User: The target is CXADR-like membrane protein isoform X4 from the fish genus Lates, possibly just one domain of it, and the binder is a nanobody.

Target sequence: MRHFGRLIWIVIYGISTVSCQVKVEGFISDSVLLPCIYREGPLPDQFNVHWRDKDDKIVLDINNRVQDLTTQDQVFKGRVRSFPDEYKAGNFTVVLEQARQSDSGIYECHVPKVDFQRRVQLTVAGL

Starting nanobody: EVQLVESGGGLVQPGGSLRLSCAASGFTFRFYIMAWFRQAPGKEREFVAESITKSYIKYGASVVGRFTMSRDDSKNTVYLQMNSLRAEDTAVYYCAANDIDDISPGADYWGQGTLVTVSS

Computed backbone of the complex, before any changes:
């Protein structure tokens, strides 16, 4: 039910406040959730997912349904958990562990094959 | 219509065990963070456990090592196995659900609660 094309521009008014962007708050040393779920239909047999941080650094690549840690930026190594058993269902959520204040910023999950993007604004505060 | 229905509460002696269940319906279960909270008389609700996926579960400090949460996506059900129960575990236990894509300060849905009483 993606009808209500007229209501899409009503959502445009909401977009100026919360558009396309999920807000996540966390504290230093905690684990924080970066959600990304594709719900709009079946996924093709082959697809890639690209997680990038505010500086376009690679948080995680998923190449053809398999996570690829070899491309991960050094700042994220050992701190990113994903859930490969969930990829087929369209859940590309990652957990960023041992959060730092410098992790704050906008993250983007991109699935090019289905032209899907999700932005997450992360704010990591001191205790 | 969304429903979260807890069961398994009751009276138990200190050191005993109980297993709580929460059956969910009315939403796409695997896209939700499922959680247990509890509220003792005169206190605020306290986080007990959450399941982001069946393989990623976090616990509150007061229950870690004693309580085990599990999740069965095929049955749209979460469980809380409570072992080594203490008097301070006496509370109404609530099942909660929150959409992983739209995390808000509270939960999207709450169950009615099930009472657990730990007393000799």
């Amino acid at each position: 039910m993606r009808h209500f094309g007229r209501l899409i521009w009503i959502v445009i008014y909401g977009i100026s406040t919360v558009s396309c962007q999920v807000k996540v708050e966390g504290f230093i040393s905690d684990s924080v959730l970066l959600p990304c779920i594709y719900r709009e239909g079946p996924l093709p047999d082959q697809f890639n997912v690209h997680w990038r941080d505010k500086d376009d650094k690679i948080v995680l690549d998923i190449n053809n349904r398999v996570q690829d840690l070899t491309t991960q930026d050094q700042v994220f190594k050992g701190r990113v958990r994903s859930f490969p058993d969930e990829y087929k269902a369209g859940n590309f959520t990652v957990v960023l562990e041992q959060a730092r204040q410098s992790d704050s910023g906008i993250y983007e999950c991109h699935v090019p094959k289905v032209d899907f993007q999700r932005r997450v604004q992360l704010t990591v505060a001191g205790l | 219509e969304v429903q979260l229905v807890e069961s398994g509460g009751g009276l138990v002696q200190p050191g005993g065990s109980l297993r709580l269940s929460c059956a969910a319906s009315g939403f796409t279960f695997r896209f939700y963070i499922m959680a247990w909270f509890r509220q003792a008389p005169g206190k605020e609700r306290e986080f007990v456990a959450e399941s982001i996926t069946k393989s990623y579960i976090k616990y509150g400090a007061s229950v870690v090592g004693r309580f085990t949460m599990s999740r069965d996506d095929s049955k749209n059900t979460v469980y809380l196995q409570m072992n080594s129960l203490r008097a301070e575990d006496t509370a109404v236990y609530y099942c909660a659900a929150n959409d992983i894509d739209d995390i808000s300060p509270g939960a999207d849905y709450w169950g009615q609660g099930t009472l657990v009483t730990v007393s000799s």

What is the site like?

Expert: It combines hydrophobic target residues, including Leu33, Ile37, Phe83 and Val95, with charged ones such as Arg39, Arg81, Glu86 and Arg118. Numbering runs sequentially along each chain, without an antibody scheme. All structures and binding effects here are a model's predictions, and none is an experimental finding. Each step edits the template, meaning the best design so far.

User: What happens with histidine in place of Tyr56 in the nanobody's CDR2?

Expert: Tyr56 rests against the target's Arg81, Phe83 and Val95. The edit is predicted to be harmful, so tyrosine stays. The model cannot place this variant reliably, which leaves no new contacts to inspect, but a smaller, more polar ring may cover that patch poorly.

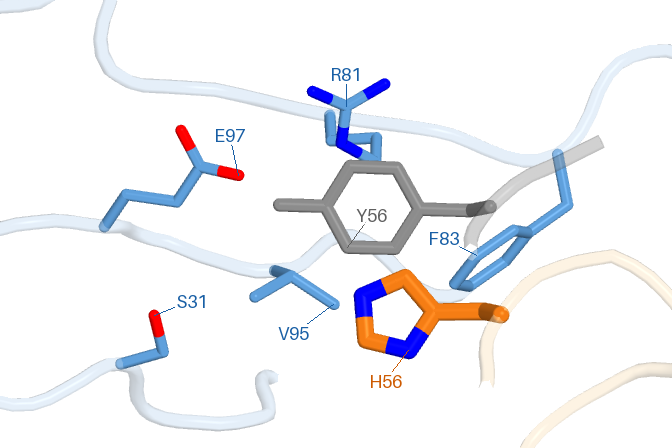
Histidine (orange) in place of Tyr56 (gray), with target residues in blue, including Arg81, Phe83 and Val95. In every panel, a dashed line is a polar contact in that particular model; the discussion ignores those that don't recur across predictions.

User: And glutamate in place of Asp101, in CDR3?

Expert: Asp101 touches the target's Ile37 and forms salt bridges with its Arg39 and Arg118. Predicted affinity is higher, and this becomes the template. Glu101 keeps those contacts, reaches target Pro35 and Cys36, and hydrogen-bonds to the Ile37 backbone. The extra methylene probably lets the same charge sit more snugly. Elsewhere, binder Phe37 and Ala107 now meet target Trp9.

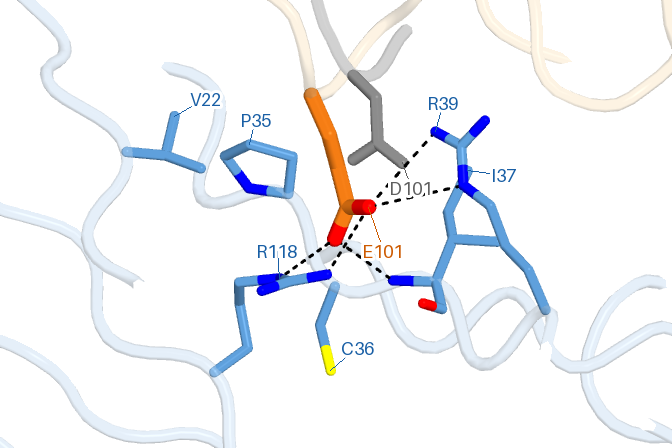
Glutamate in place of Asp101, with target Pro35, Cys36, Ile37, Arg39 and Arg118.

User: What about glutamine in place of Glu101?

Expert: Glu101 pairs with target Arg39 and Arg118 while lying along Pro35 to Ile37. The variant is less likely to bind, by the model, so glutamate remains. Glutamine still hydrogen-bonds to the Ile37 backbone and to Arg118, but loses the salt bridges and the Pro35 contact. Since the two side chains are nearly the same shape, charge is the likely difference.

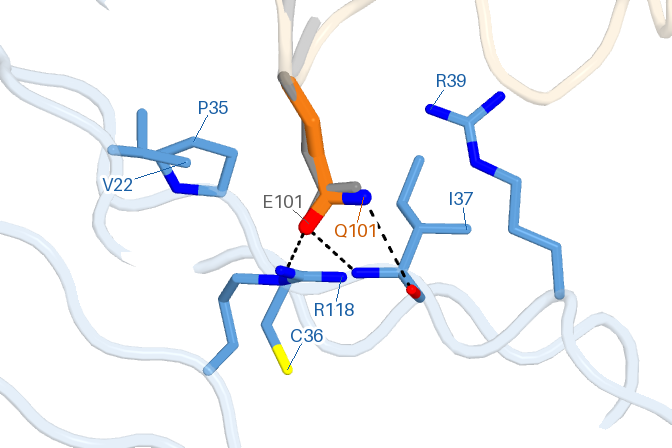
Glutamine in place of Glu101, with target Ile37, Arg39 and Arg118.

User: How does phenylalanine in place of Ser55 fare?

Expert: This CDR2 serine only grazes target Arg81 and Phe83. The edit is predicted to be damaging and is dropped. Phe55 leans on target Asp85, its backbone hydrogen-bonds to Arg81, and binder Ile33 trades target Trp9 for Ile8. These contacts do not readily explain the loss, though a hydrophobic ring may be a poor neighbour for a carboxylate.

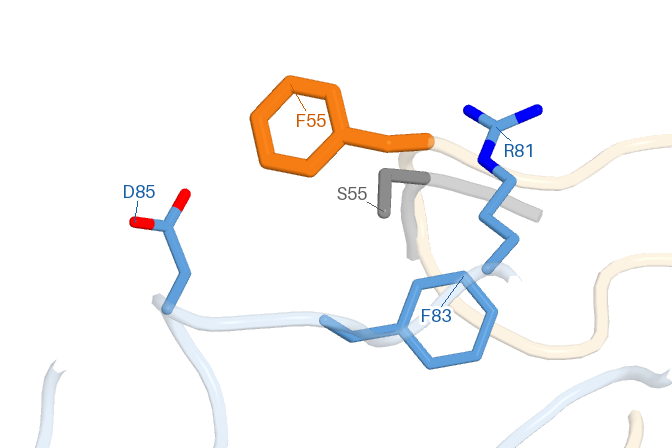
Phenylalanine in place of Ser55, with target Arg81, Phe83 and Asp85.

User: What does glutamate in place of Ser104 do?

Expert: Ser104, in CDR3, has no lasting contact with the target. Predicted affinity is about the same, and the template stands. The binder shifts, but glutamate finds no steady partner either, which may be why the added charge matters little.

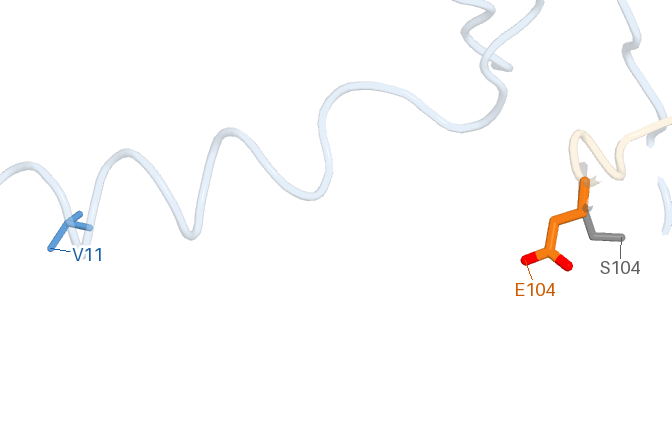
Glutamate in place of Ser104, with target Val11.

User: Suppose one step puts phenylalanine in place of Ser104 and lysine in place of Pro105?

Expert: Ser104 has no regular partner, and Pro105 just brushes target Ile12. The pair is predicted to be tolerated, with no gain, and is not kept. In a shifted pose, Phe104 lies against target Lys23, Val24 and Glu25, Lys105 holds nothing steadily, and binder Ile33 leaves target Trp9. Gains and losses may cancel, but this step cannot separate the edits.

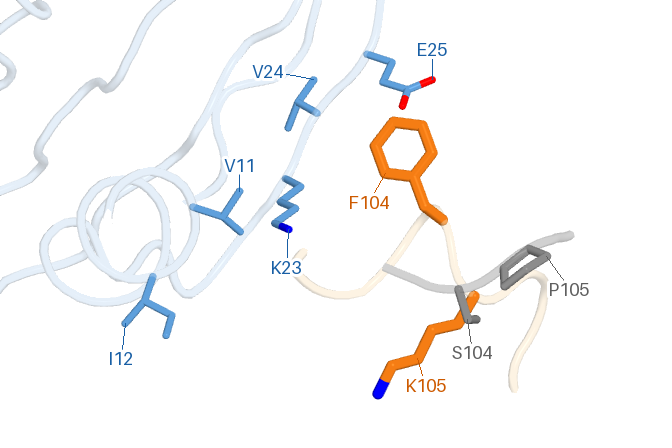
Phenylalanine in place of Ser104 and lysine in place of Pro105, with target Ile12, Lys23, Val24 and Glu25.

User: And threonine in place of Pro105, alone?

Expert: The proline has only its faint contact with target Ile12. The variant is about as likely to bind, by the model, so proline stays. Threonine makes no stable contact, the binder moves, and its Ala107 parts from target Trp9. With lysine also accepted, this position seems to contribute little.

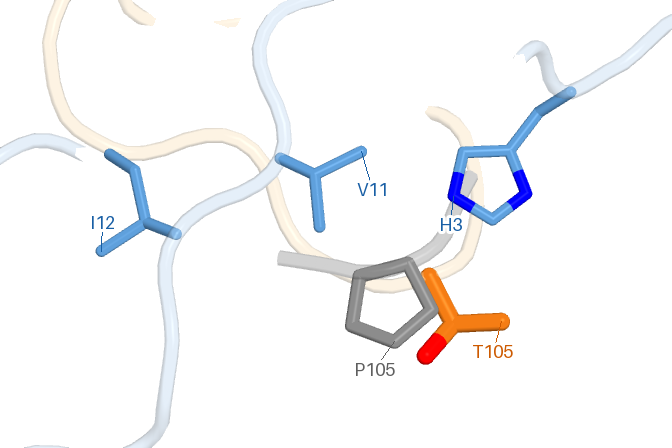
Threonine in place of Pro105, with target His3, Val11 and Ile12.

User: What comes of glutamate in place of Asp102?

Expert: Asp102, in CDR3, scarcely reaches target Ser16. The edit is predicted to be harmless but no improvement, and is left out. Glu102 skims target Gly14 instead. Binder Ile52 exchanges target Leu33 for Ile8, and the backbone of binder Gly106 hydrogen-bonds to target Trp9. A longer acid probably offers little without a positive partner to reach.

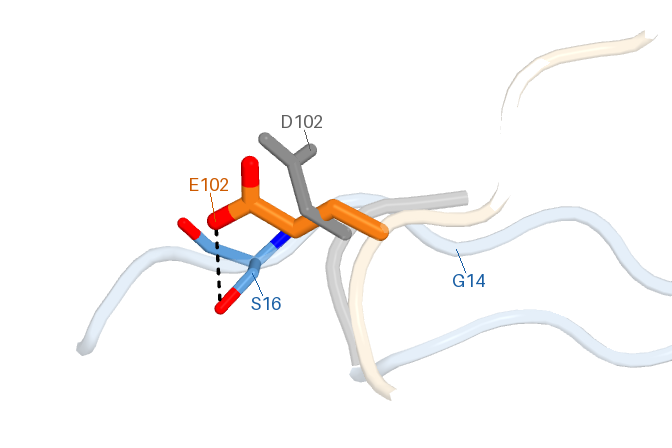
Glutamate in place of Asp102, with target Gly14 and Ser16.

User: How about tyrosine in place of Asp99?

Expert: Asp99, also in CDR3, forms a salt bridge with target Arg39. Predicted affinity is far lower, so aspartate is retained. Tyrosine makes only glancing contact with target Ile37 and Arg39, the pose changes, and binder Ala35, Phe37 and Asn98 all lose target Trp9. Both the missing charge and the added bulk could be responsible.

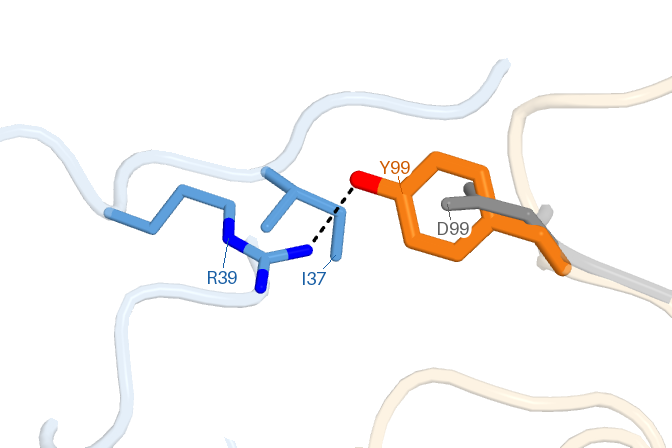
Tyrosine in place of Asp99, with target Ile37 and Arg39.

User: Next door, what about serine in place of Asn98?

Expert: Asn98 sits against target Trp9. The edit is predicted to be harmful and is discarded. Serine hydrogen-bonds to target His3 and touches Phe4, but the binder repositions, and its Ile33, Ala35 and Phe37 come away from Trp9. Asparagine may support a loop arrangement that the shorter serine cannot.

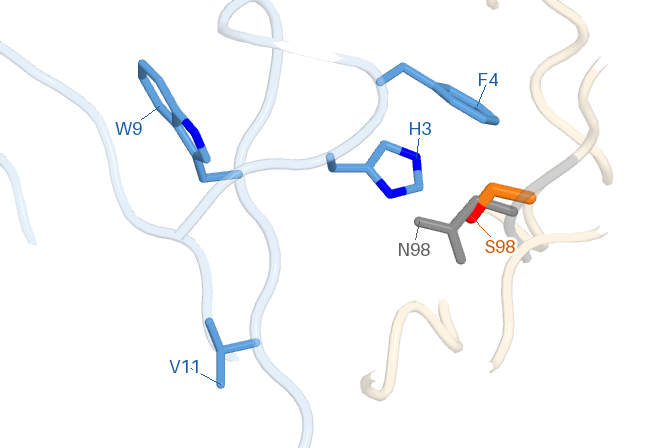
Serine in place of Asn98, with target His3, Phe4 and Trp9.

User: What happens with serine in place of Ile103?

Expert: This CDR3 isoleucine contacts target Val11. The variant is more likely to bind, by the model, and becomes the template. Serine only brushes target Lys23, and binder Ile33 loses target Trp9, so the contacts do not explain the gain. Perhaps a polar residue suits this part of the loop better than a branched hydrophobic one.

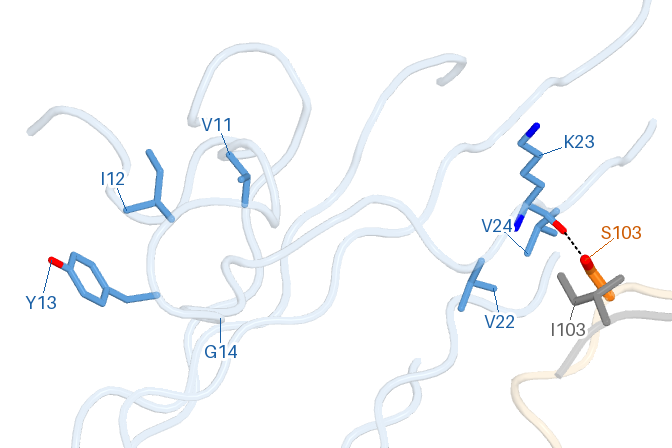
Serine in place of Ile103, with target Val11, Val22, Lys23 and Val24.

User: And leucine in place of Ile52, in CDR2?

Expert: Ile52 rests on target Leu33. The edit is predicted to be advantageous and is carried forward. Leucine touches both Leu33 and target Phe83, while binder Arg30 gives up target Ala89 and hydrogen-bonds to the Asp85 backbone. Moving the branch one carbon outward probably lets a side chain of the same size span the hydrophobic patch.

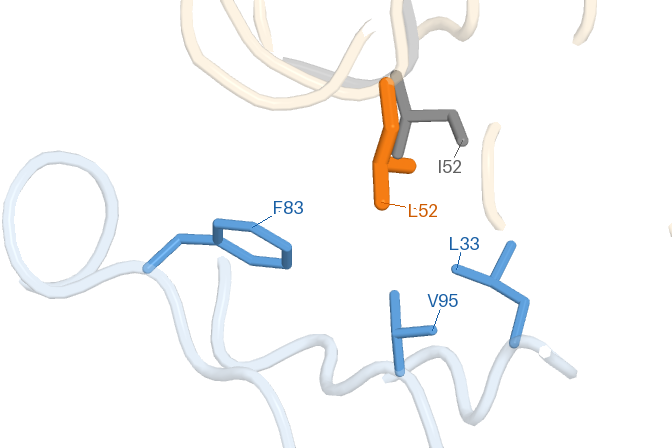
Leucine in place of Ile52, with target Leu33, Phe83 and Val95.

User: What does glutamine in place of Ser103 do?

Expert: In the current template, Ser103 hydrogen-bonds to the backbone of target Lys23. Predicted affinity is essentially unchanged, so serine stays. Glutamine lies against target Val22 and Val24 instead. The exchange appears even, suggesting that polar side chains of different lengths can serve here.

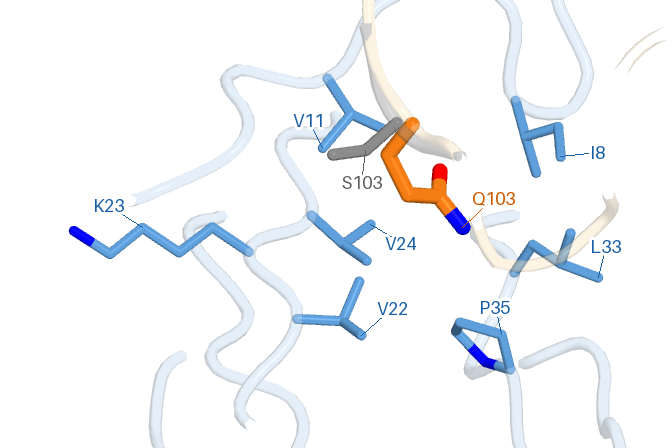
Glutamine in place of Ser103, with the old binder laid onto the new pose and target Val22, Lys23 and Val24 shown.

User: How does tryptophan in place of Leu52 fare?

Expert: Leu52 spans target Leu33 and Phe83. The variant is much less likely to bind, by the model, and leucine remains. Tryptophan contacts target Ser31, Val32, Leu33 and Val95 in an altered pose. Binder Tyr56 gains a hydrogen bond to Ser31, and binder Ile100 meets Leu33. However, binder Arg30 abandons target Asp85 and Glu86 for Ala89, and binder Thr53 also loses Glu86. The large ring seems to push the binder away from interactions worth more than the new ones.

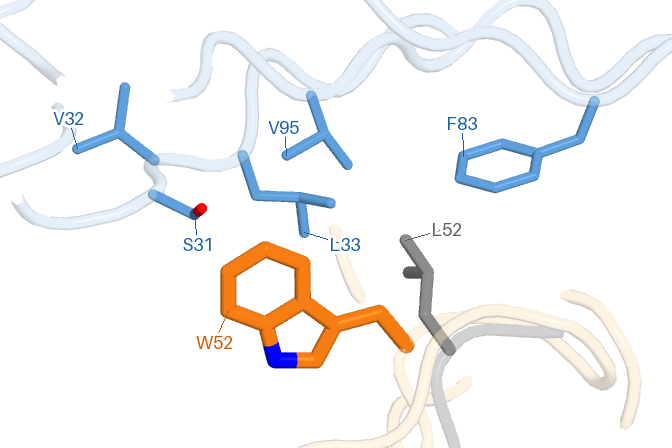
Tryptophan in place of Leu52, with target Ser31, Val32, Leu33, Phe83 and Val95.

User: What about threonine in place of Lys58?

Expert: Lys58, in CDR2, has only a marginal contact with target Ser31. The edit is predicted to be tolerated without benefit, and the template keeps lysine. Threonine has no consistent partner, so the position probably lies at the fringe of the interface.

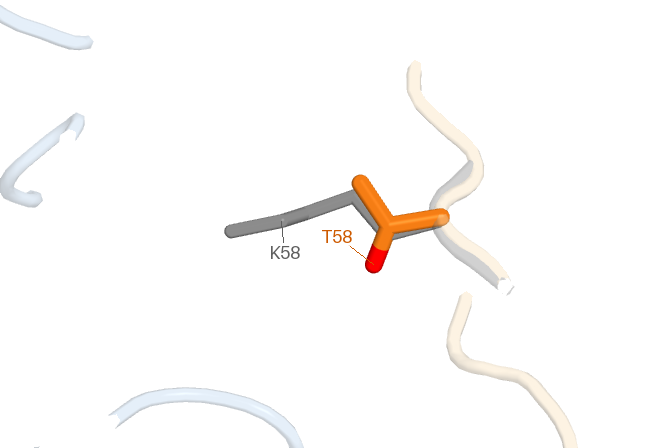
Threonine in place of Lys58, with the old binder laid onto the new pose and no target residue close enough to draw.

User: And lysine in place of Arg30, in CDR1?

Expert: Arg30 forms a salt bridge with target Glu86 and a hydrogen bond to the Asp85 backbone. Predicted affinity is lower, so arginine stays. The binder shifts, and lysine rests on target Ala89 with neither interaction. Positive charge alone appears insufficient: arginine's longer reach and broad guanidinium group probably let it engage both partners.

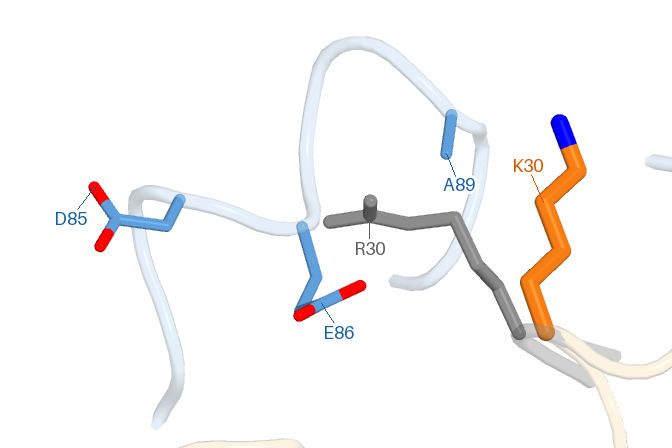
Lysine in place of Arg30, with target Asp85, Glu86 and Ala89.

User: What comes of valine in place of Thr53 together with lysine in place of Asp108?

Expert: Thr53, in CDR2, lies against target Phe83 and Glu86, while Asp108, in CDR3, has no persistent target contact. The pair is predicted to be helpful, and both edits enter the template. Val53 keeps the same neighbours, Lys108 finds no steady partner, and binder Ile100 loses target Pro35. A methyl replacing a hydroxyl may suit Phe83, and the charge reversal may act indirectly, but neither edit can be credited alone.

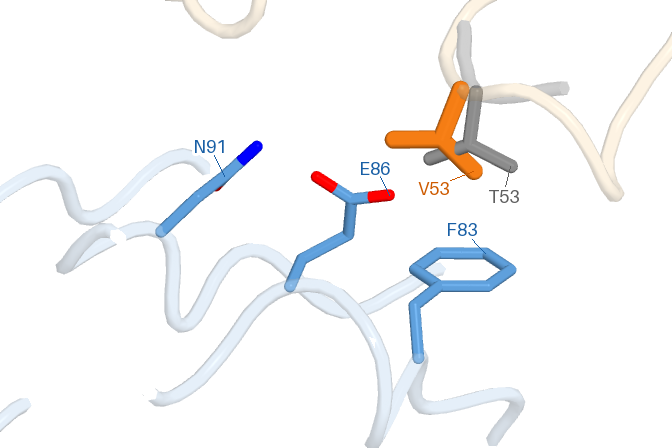
Valine in place of Thr53, with target Phe83, Glu86 and Asn91.

User: Which design is best overall?

Expert: The template from that step: EVQLVESGGGLVQPGGSLRLSCAASGFTFRFYIMAWFRQAPGKEREFVAESLVKSYIKYGASVVGRFTMSRDDSKNTVYLQMNSLRAEDTAVYYCAANDIEDSSPGAKYWGQGTLVTVSS

It carries leucine in place of Ile52, valine in place of Thr53, glutamate in place of Asp101, serine in place of Ile103 and lysine in place of Asp108. Its predicted affinity is far higher than the starting design's, and the model is confident of its interface.

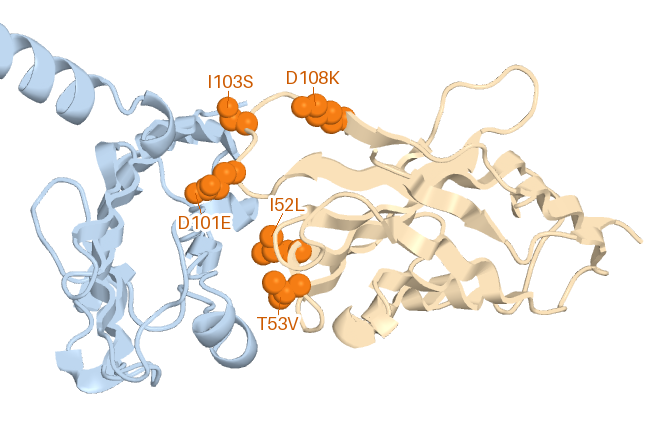
The whole final complex, with the target pale blue, the binder pale orange and side chains that differ from the start as orange spheres.

User: So what does this target want from a binder?

Expert: The predictions favor acidic CDR3 residues facing the target's arginines: Asp99 for Arg39, and the longer Glu101 for Arg39, Arg118 and the Ile37 backbone. Binder Phe31 and Ile100 add hydrophobic cover over target Ile37, though neither is varied here.

In CDR2, they favor medium-sized aliphatic Leu52 across target Leu33 and Phe83, and aromatic Tyr56 over target Arg81, Phe83 and Val95. Binder Val53 fits alongside, with its benefit seen only together with Lys108. In CDR1, they favor Arg30 against target Asp85 and Glu86. Binder position 103 does better with a polar residue, while 58, 102, 104 and 105 are indifferent to the edits tried.

By the same predictions, avoid removing the charge at binder positions 99 or 101, putting large rings at 52 or 55, or shortening Arg30, Tyr56 or Asn98. Extra contacts do not ensure higher predicted affinity, especially when they cost a salt bridge.